# Side-chain swaps in a minibinder against a Selenomonadaceae acylphosphatase

The surface covered by the binder comprised one face of a helix, the glycine-containing loop leading into it, a neighboring hydrophobic loop, and the strand residues and terminal tyrosine alongside them. It belonged to an acylphosphatase from Selenomonadaceae, and the binder was a helical miniprotein of 93 residues. All structures and binding changes described here were computed for each variant, not measured.

Target sequence: MSTVIRRYACAEGRVQGVGFRMFVRQQAVMRDITGWVKNMSDGTVTMELQGAADAVEAAFDAMRAGNMFIRVDHLTIEERALLDGERSFDVRY

Starting binder sequence: SDDVPISEEQAKNIIKLLKMLVKDMYDKLKKEPEEVTSSTLAEFGQDARAFLMPIKRYSKPLALFIIKKVIKIFADFPKAKAIVEKILKEVEQ

Each step applied one or more swaps to the incumbent, the best design up to that point. Swaps were always in the binder, and residues of the target are identified as such.

## 1. Ala75Gly

Ala75 lay in a binder loop and had no steady contact with the target. All told, the Ala75Gly variant was predicted to bind no differently, and the starting design remained the incumbent. Glycine made no contact either, which suggested that the lost methyl group mattered little to the interface.

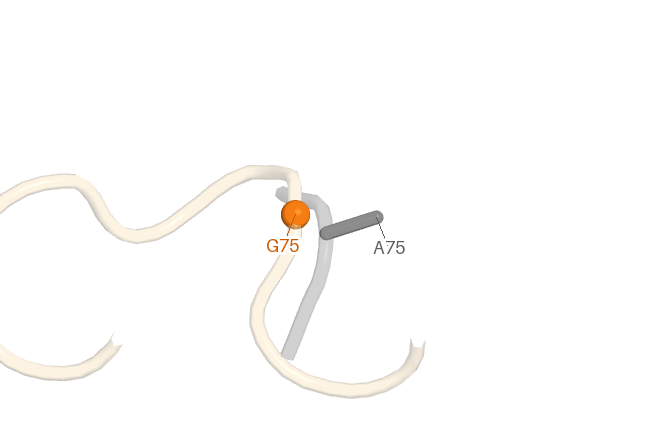
Ala75Gly is shown with the old side chain in gray and the new in orange, with no target residue (blue in other close-ups) near enough to be drawn. Each close-up shows one of several predicted models, with close polar atoms joined by dashes; only those that persist from model to model count as bonds in the text.

## 2. Gln10Glu/Ile14Leu/Ile73Lys

In helix 1, Gln10 grazed target Met68 and Ile14 rested against target Phe69, while Ile73 in helix 3 had no lasting contact. Modeled together, the three swaps appeared to leave binding unaffected and were not kept. Glu10 still brushed target Met68, Leu14 had no steady hold on the target, and Lys73 found no partner. Losing the contact at position 14 apparently cost little, although opposing effects could have canceled.

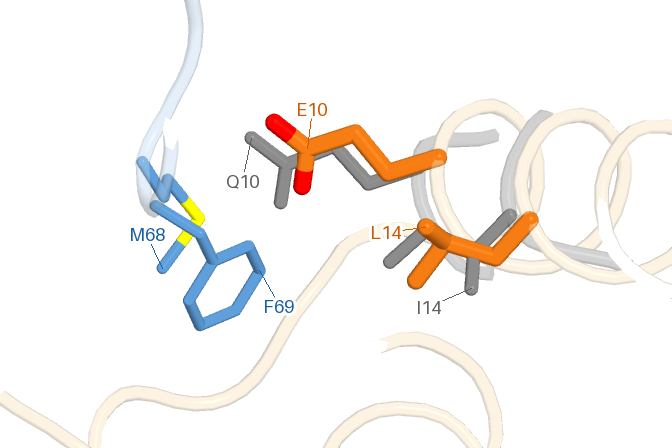
Ile14Leu and Gln10Glu are shown with target Met68 and Phe69.

## 3. Asn13Gln/Ile14Leu/Pro54Gly

Asn13 in helix 1 had no steady contact, whereas Ile14 and the helix 2 residue Pro54 both leaned on target Phe69. In the prediction, this variant looked like a better binder than the incumbent and replaced it. Gln13 remained free of the target, Leu14 this time met target Phe69, and Gly54 only skimmed that ring. Binder Gln10 also settled against target Met68. Removing a proline may have eased strain in helix 2, but no swap could be credited individually.

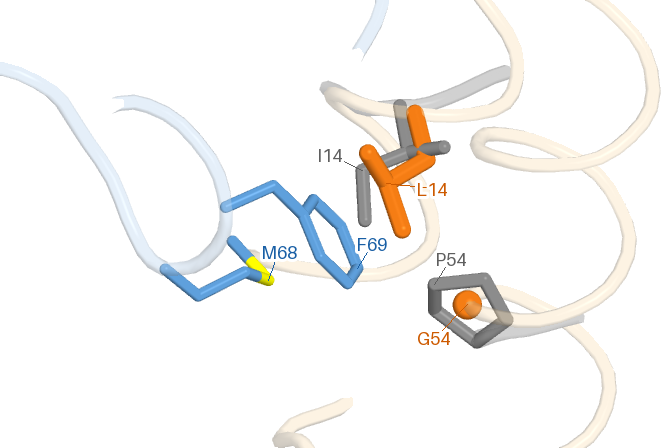
Ile14Leu and Pro54Gly are shown with target Met68 and Phe69.

## 4. Leu14Val

The newly installed Leu14 lay against target Phe69. As for Leu14Val, the binder ended up with better predicted binding, and valine was carried forward. Val14 touched the same ring, so the contacts did not explain the gain. Its compact, branched shape may simply have fitted this hydrophobic spot more comfortably than leucine did.

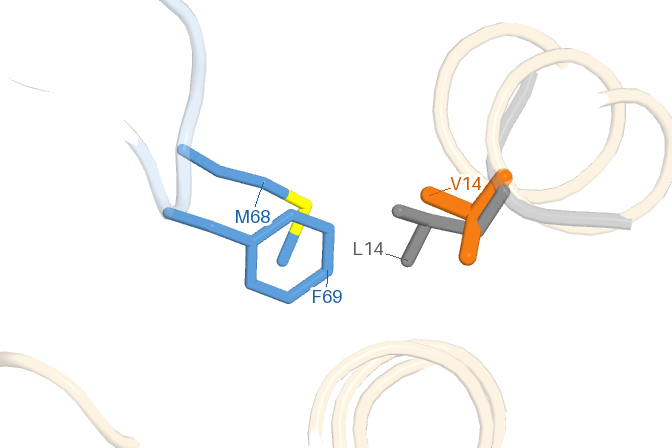
Leu14Val is shown beside target Met68 and Phe69.

## 5. Thr40Val

Thr40 in helix 2 packed against target Tyr93. Overall, the Thr40Val variant was computed to bind no differently, and threonine stayed. Val40 preserved the contact, although binder Met25 lost its own with the same tyrosine. Valine resembles threonine with a methyl in place of the hydroxyl, so shape probably mattered more here than polarity.

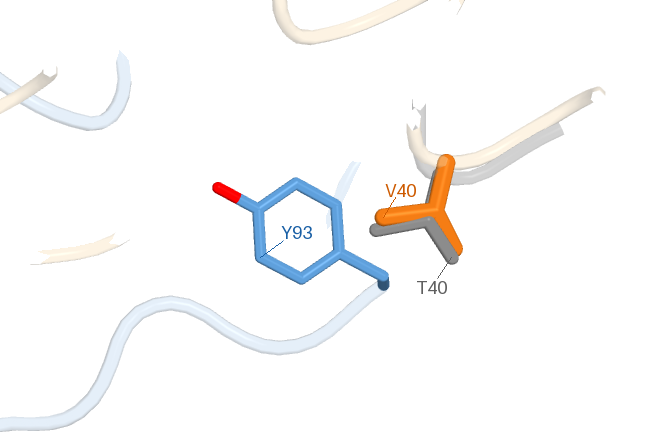
Thr40Val is shown beside target Tyr93.

## 6. Tyr58Phe

Tyr58 in helix 2 made no persistent contact with the target. What was modeled in this case was Tyr58Phe, and it appeared to leave binding unchanged, so the incumbent stood. Phe58 also stayed clear of the target, and the missing hydroxyl presumably had no role in recognition.

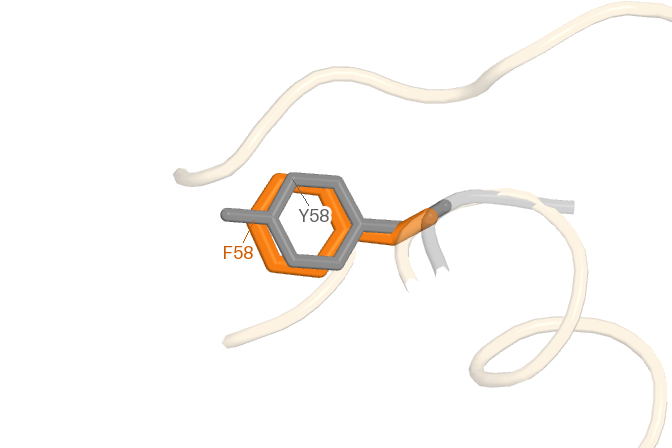
Tyr58Phe is shown, with no target residue close enough to be drawn.

## 7. Glu43Tyr

Glu43 in helix 2 formed a salt bridge with target Arg21 and packed against both that arginine and target Tyr93. As modeled, the Glu43Tyr variant looked like a far worse binder than the incumbent and was discarded. Tyr43 retained both packing partners and reached target Asn39, but the salt bridge was gone. Added aromatic surface was apparently no substitute for a negative charge beside the arginine.

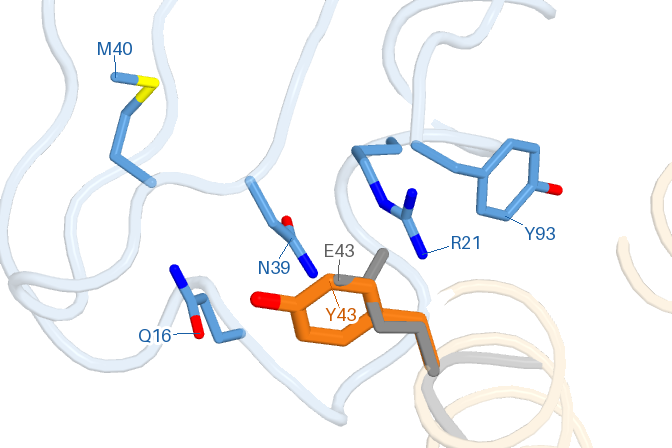
Glu43Tyr is shown with target Gln16, Arg21, Asn39, Met40 and Tyr93.

## 8. Asp47Gln

One helical turn along, Asp47 also formed a salt bridge with target Arg21, while resting on target Gly19 and hydrogen-bonding to its backbone. With Asp47Gln, predicted binding ended up far worse, and aspartate was retained. The variant could not be placed reliably on the target, so its contacts were unknown. Glutamine is neutral and longer, and probably could not reproduce the way a short carboxylate engaged both arginine and backbone.

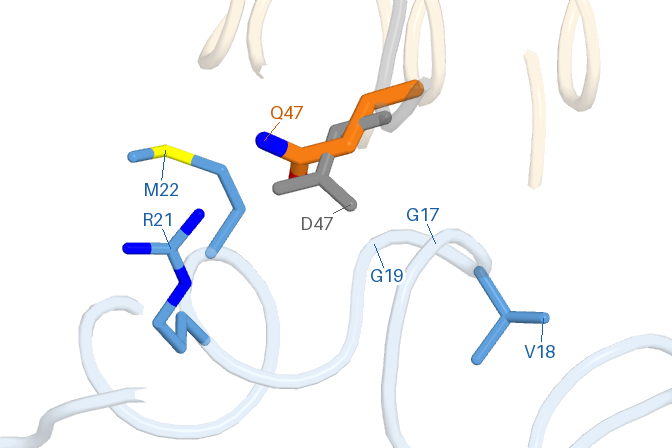
Asp47Gln is shown with target Gly17, Val18, Gly19, Arg21 and Met22.

## 9. Lys28Arg

In the incumbent, Lys28 of helix 1 lay along target Tyr93 but lacked the hydrogen bond to target Val91 seen in the starting design. All told, the Lys28Arg variant was predicted to bind more strongly, and it became the incumbent. Arg28 kept the tyrosine contact and bonded to the backbone of target Val91, while binder Leu17 gained a contact with target Phe23. The longer reach and multiple hydrogen-bond donors of arginine likely made the strand easier to engage.

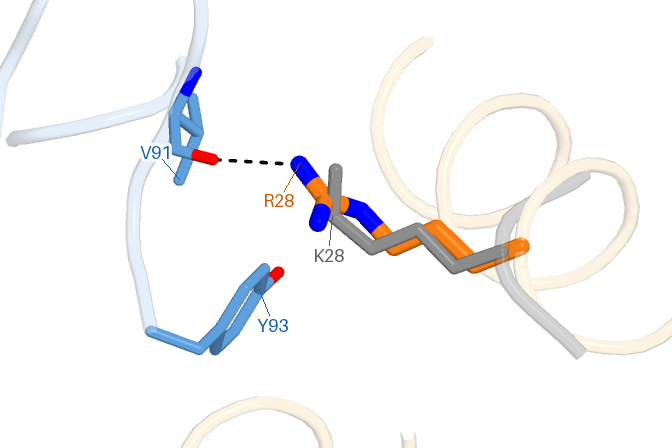
Lys28Arg is shown with target Val91 and Tyr93.

## 10. Met20Ile/Glu43Lys/Asp47Glu

Met20 in helix 1 spanned target Met22, Arg25 and Gln26. Glu43 and Asp47 both paired with target Arg21, and Asp47 now bonded to the backbone of target Val18 as well as Gly19. When modeled, the triple swap appeared to impair binding severely and was rejected. No dependable arrangement of the complex emerged. Placing a positive lysine beside the arginine was a plausible cause, but its effect could not be separated from those of the other swaps.

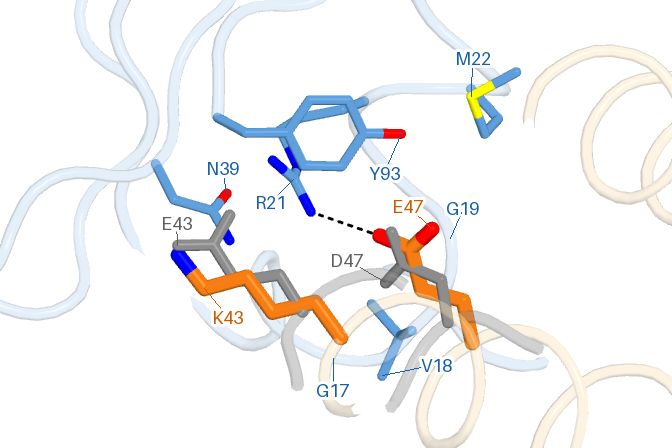
Asp47Glu and Glu43Lys are shown with target residues including Val18, Gly19, Arg21 and Tyr93.

## 11. Met25Phe

Met25 in helix 1 touched target Tyr93. The computed Met25Phe variant looked like neither a better nor a worse binder than the incumbent, which kept its methionine. Phe25 met the same tyrosine, suggesting that either hydrophobic side chain sufficed and that pairing two aromatic rings brought no extra benefit.

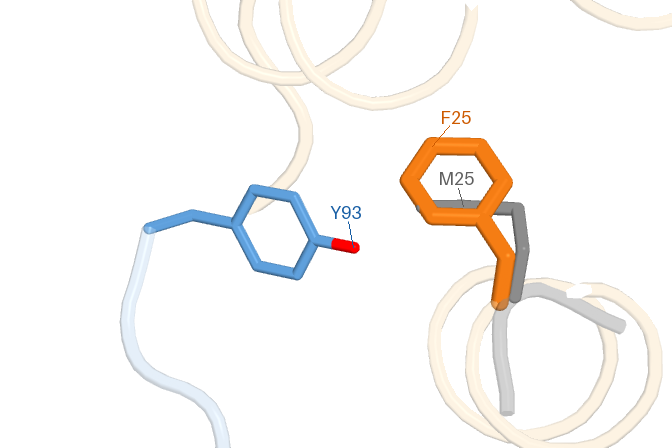
Met25Phe is shown beside target Tyr93.

## 12. Lys12Leu/Arg28Lys/Phe51Leu

Lys12 in helix 1 had no steady contact, Arg28 engaged target Val91 and Tyr93, and Phe51 in helix 2 covered target Gly19 and Phe69. As for this combination, the binder ended up binding worse in the prediction, and none of it was kept.

Leu12 made no contact, Lys28 lost the backbone hydrogen bond, and Leu51 only grazed target Val18 and Gly19. Binder Asp24 gained a hydrogen bond to target Tyr93, while binder Met20 parted from target Met22. Reversing step 9 probably contributed, and the loss of the broad ring at position 51 may have added to the cost.

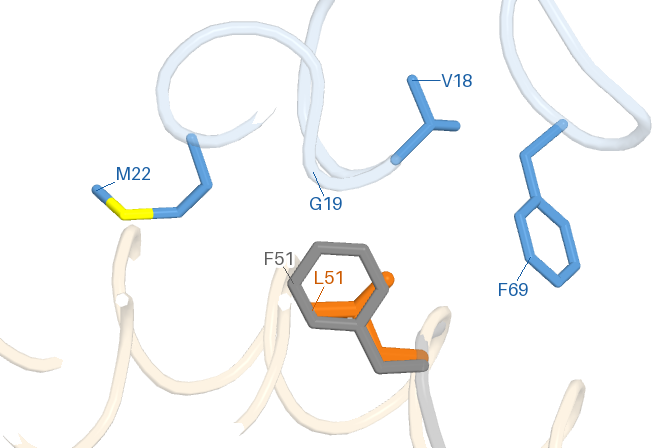
Phe51Leu is shown with target Val18, Gly19, Met22 and Phe69.

## 13. Leu17Ile/Glu43Leu/Phe51Tyr

Leu17 in helix 1 nestled among target Met22, Phe23 and Gln26. Glu43 engaged target Arg21 and Tyr93, and Phe51 lay over target Gly19 and Phe69. Altogether, the variant was predicted to bind far more weakly and was dropped. Ile17 and Tyr51 kept their predecessors' partners, and Tyr51 added hydrogen bonds to the backbone of target Val18 and Gly19, but Leu43 touched only target Tyr93. In light of step 7, the broken salt bridge was the likeliest cause, though it was not isolated here.

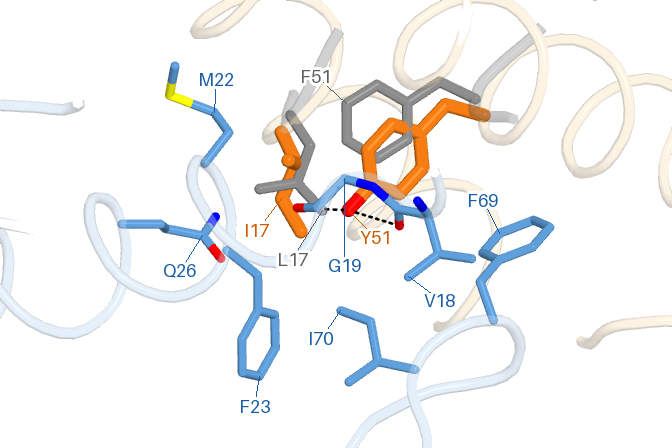
Phe51Tyr and Leu17Ile are shown with target residues including Val18, Gly19, Met22, Phe23, Gln26 and Phe69.

## 14. Glu43Asp

This swap shortened Glu43, the partner of target Arg21 and Tyr93, while preserving its charge. In the modeled complex, Glu43Asp appeared to impair binding, and glutamate stayed. Asp43 retained the packing and the salt bridge. Elsewhere, binder Gln10 and Val14 picked up target Met68, and binder Phe51 left target Phe69. The loss was milder than with tyrosine, suggesting that charge mattered most but that the shorter acid required a less favorable seating of the binder.

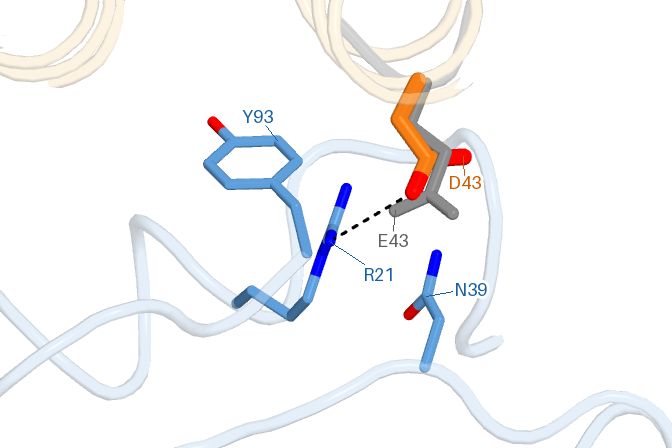
Glu43Asp is shown with target Arg21, Asn39 and Tyr93.

## 15. Leu21Val

Leu21 in helix 1 pressed against target Met22. In the prediction, the Leu21Val variant looked like a much worse binder than the incumbent and was set aside. Val21 still reached the methionine, but binder Leu17 no longer did, and binder Met20 lost target Arg25. New contacts from binder Gln10 to target Met68 and from binder Asp24 to target Tyr93 did not compensate. The shorter, beta-branched side chain may have disturbed packing along the whole helical face.

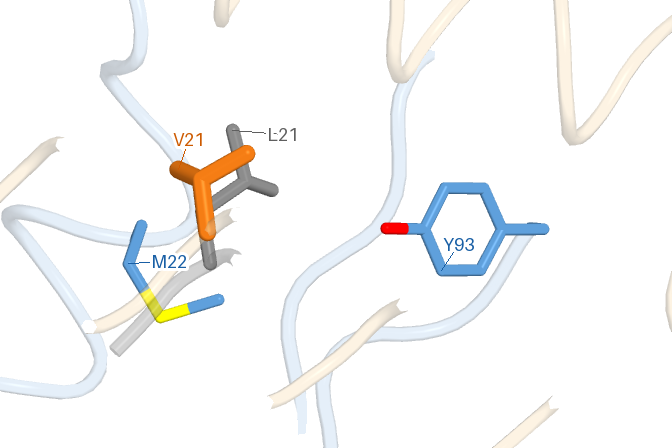
Leu21Val is shown with target Met22 and Tyr93.

## 16. Val14Phe

Val14 sat against target Phe69. With Val14Phe, the binder was expected to bind about as well as before, and valine was retained. Phe14 touched both target Met68 and Phe69, while binder Phe51 lost contact with the latter, so gain and loss may have balanced. Because phenylalanine matched valine, small size alone could not account for the advantage of valine over leucine.

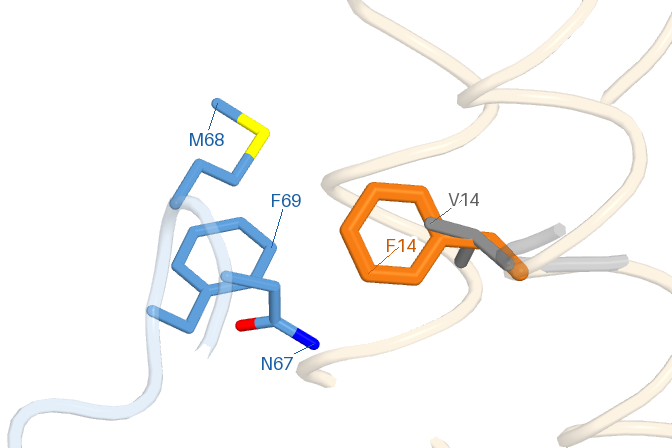
Val14Phe is shown with target Asn67, Met68 and Phe69.

## 17. Ala50Pro

Ala50 in helix 2 abutted target Val18. All told, the Ala50Pro variant was computed to bind more weakly and was not adopted. Pro50 kept that contact and added target Phe69, and binder Arg28 gained a salt bridge with target Asp90, but binder Glu43 no longer packed against target Arg21. Proline lacks the amide hydrogen used in helical bonding and may have distorted the segment carrying the two acids.

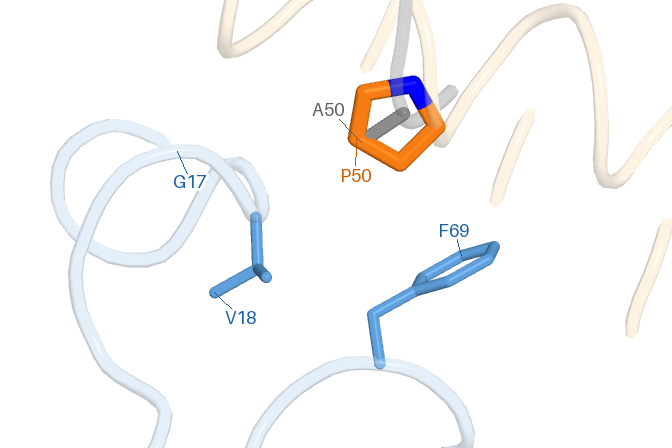
Ala50Pro is shown with target Gly17, Val18 and Phe69.

## 18. Met20Val/Ala50Val/Gly54Met

Met20 stretched across target Met22, Arg25 and Gln26, Ala50 met target Val18, and Gly54 lightly brushed target Met68 and Phe69. Modeled as a set, these swaps appeared to weaken binding greatly, and the incumbent stood. Val20 scarcely reached its former partners. Val50 added target Phe69, Met54 packed against target Met68 and Phe69, and binder Arg28 paired with target Asp90, but binder Phe51 lost target Phe69. Either reduced reach at position 20 or crowding around the target's ring could have been responsible.

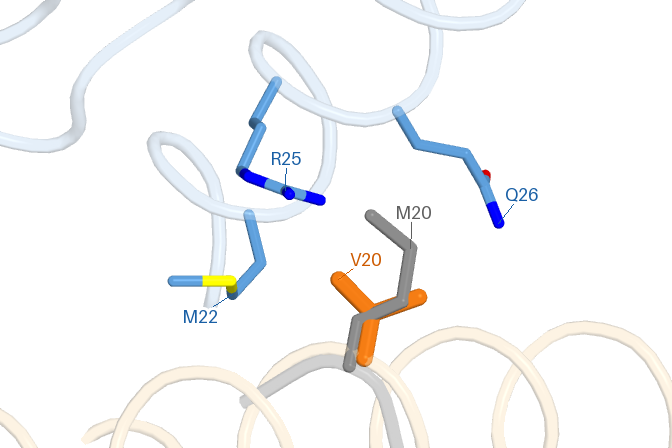
Met20Val is shown with target Met22, Arg25 and Gln26.

## 19. Leu17Gly

Leu17 occupied the patch formed by target Met22, Phe23 and Gln26. As computed, the Leu17Gly variant looked like a far worse binder than the incumbent and was rejected. Gly17 made no steady contact, binder Met20 lost target Met22, and binder Phe51 lost target Phe69. Removing the side chain probably left a gap in the interface, and the flexibility of glycine may also have loosened helix 1.

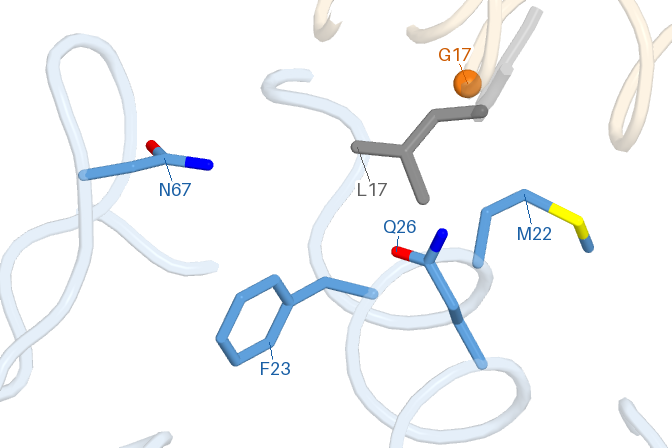
Leu17Gly is shown with target Met22, Phe23, Gln26 and Asn67.

## The final design and the target's preferences

The best design overall was the incumbent established in step 9, which differed from the start by Asn13Gln/Ile14Val/Lys28Arg/Pro54Gly. It was predicted to bind far better than the starting design, and its interface was modeled with confidence.

Final binder sequence: SDDVPISEEQAKQVIKLLKMLVKDMYDRLKKEPEEVTSSTLAEFGQDARAFLMGIKRYSKPLALFIIKKVIKIFADFPKAKAIVEKILKEVEQ

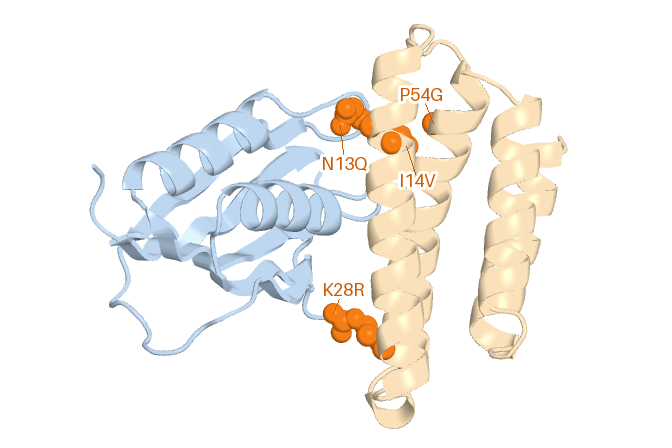
The final complex is shown with the target in pale blue, the binder in pale orange and the side chains that differ from the start as orange spheres.

The predictions favored a pair of acids on helix 2 facing target Arg21: glutamate at position 43, where both charge and length seemed to count, and aspartate at 47, which also bonded to the backbone of target Val18 and Gly19. On helix 1, they favored leucines at 17 and 21 around target Met22, and arginine at 28 to reach the backbone of target Val91. Binder Met20 and Phe51 also appeared worth keeping, although they were changed only alongside other residues.

The edges of the site were more permissive. Valine or phenylalanine served at position 14 against target Phe69, as did methionine or phenylalanine at 25 and threonine or valine at 40 against target Tyr93. Single swaps away from the interface made no evident difference. The predictions disfavored neutralizing either acid, shortening the side chains at 17, 21 or 43, and placing proline at 50, and extra contacts nearby did not make up for those changes.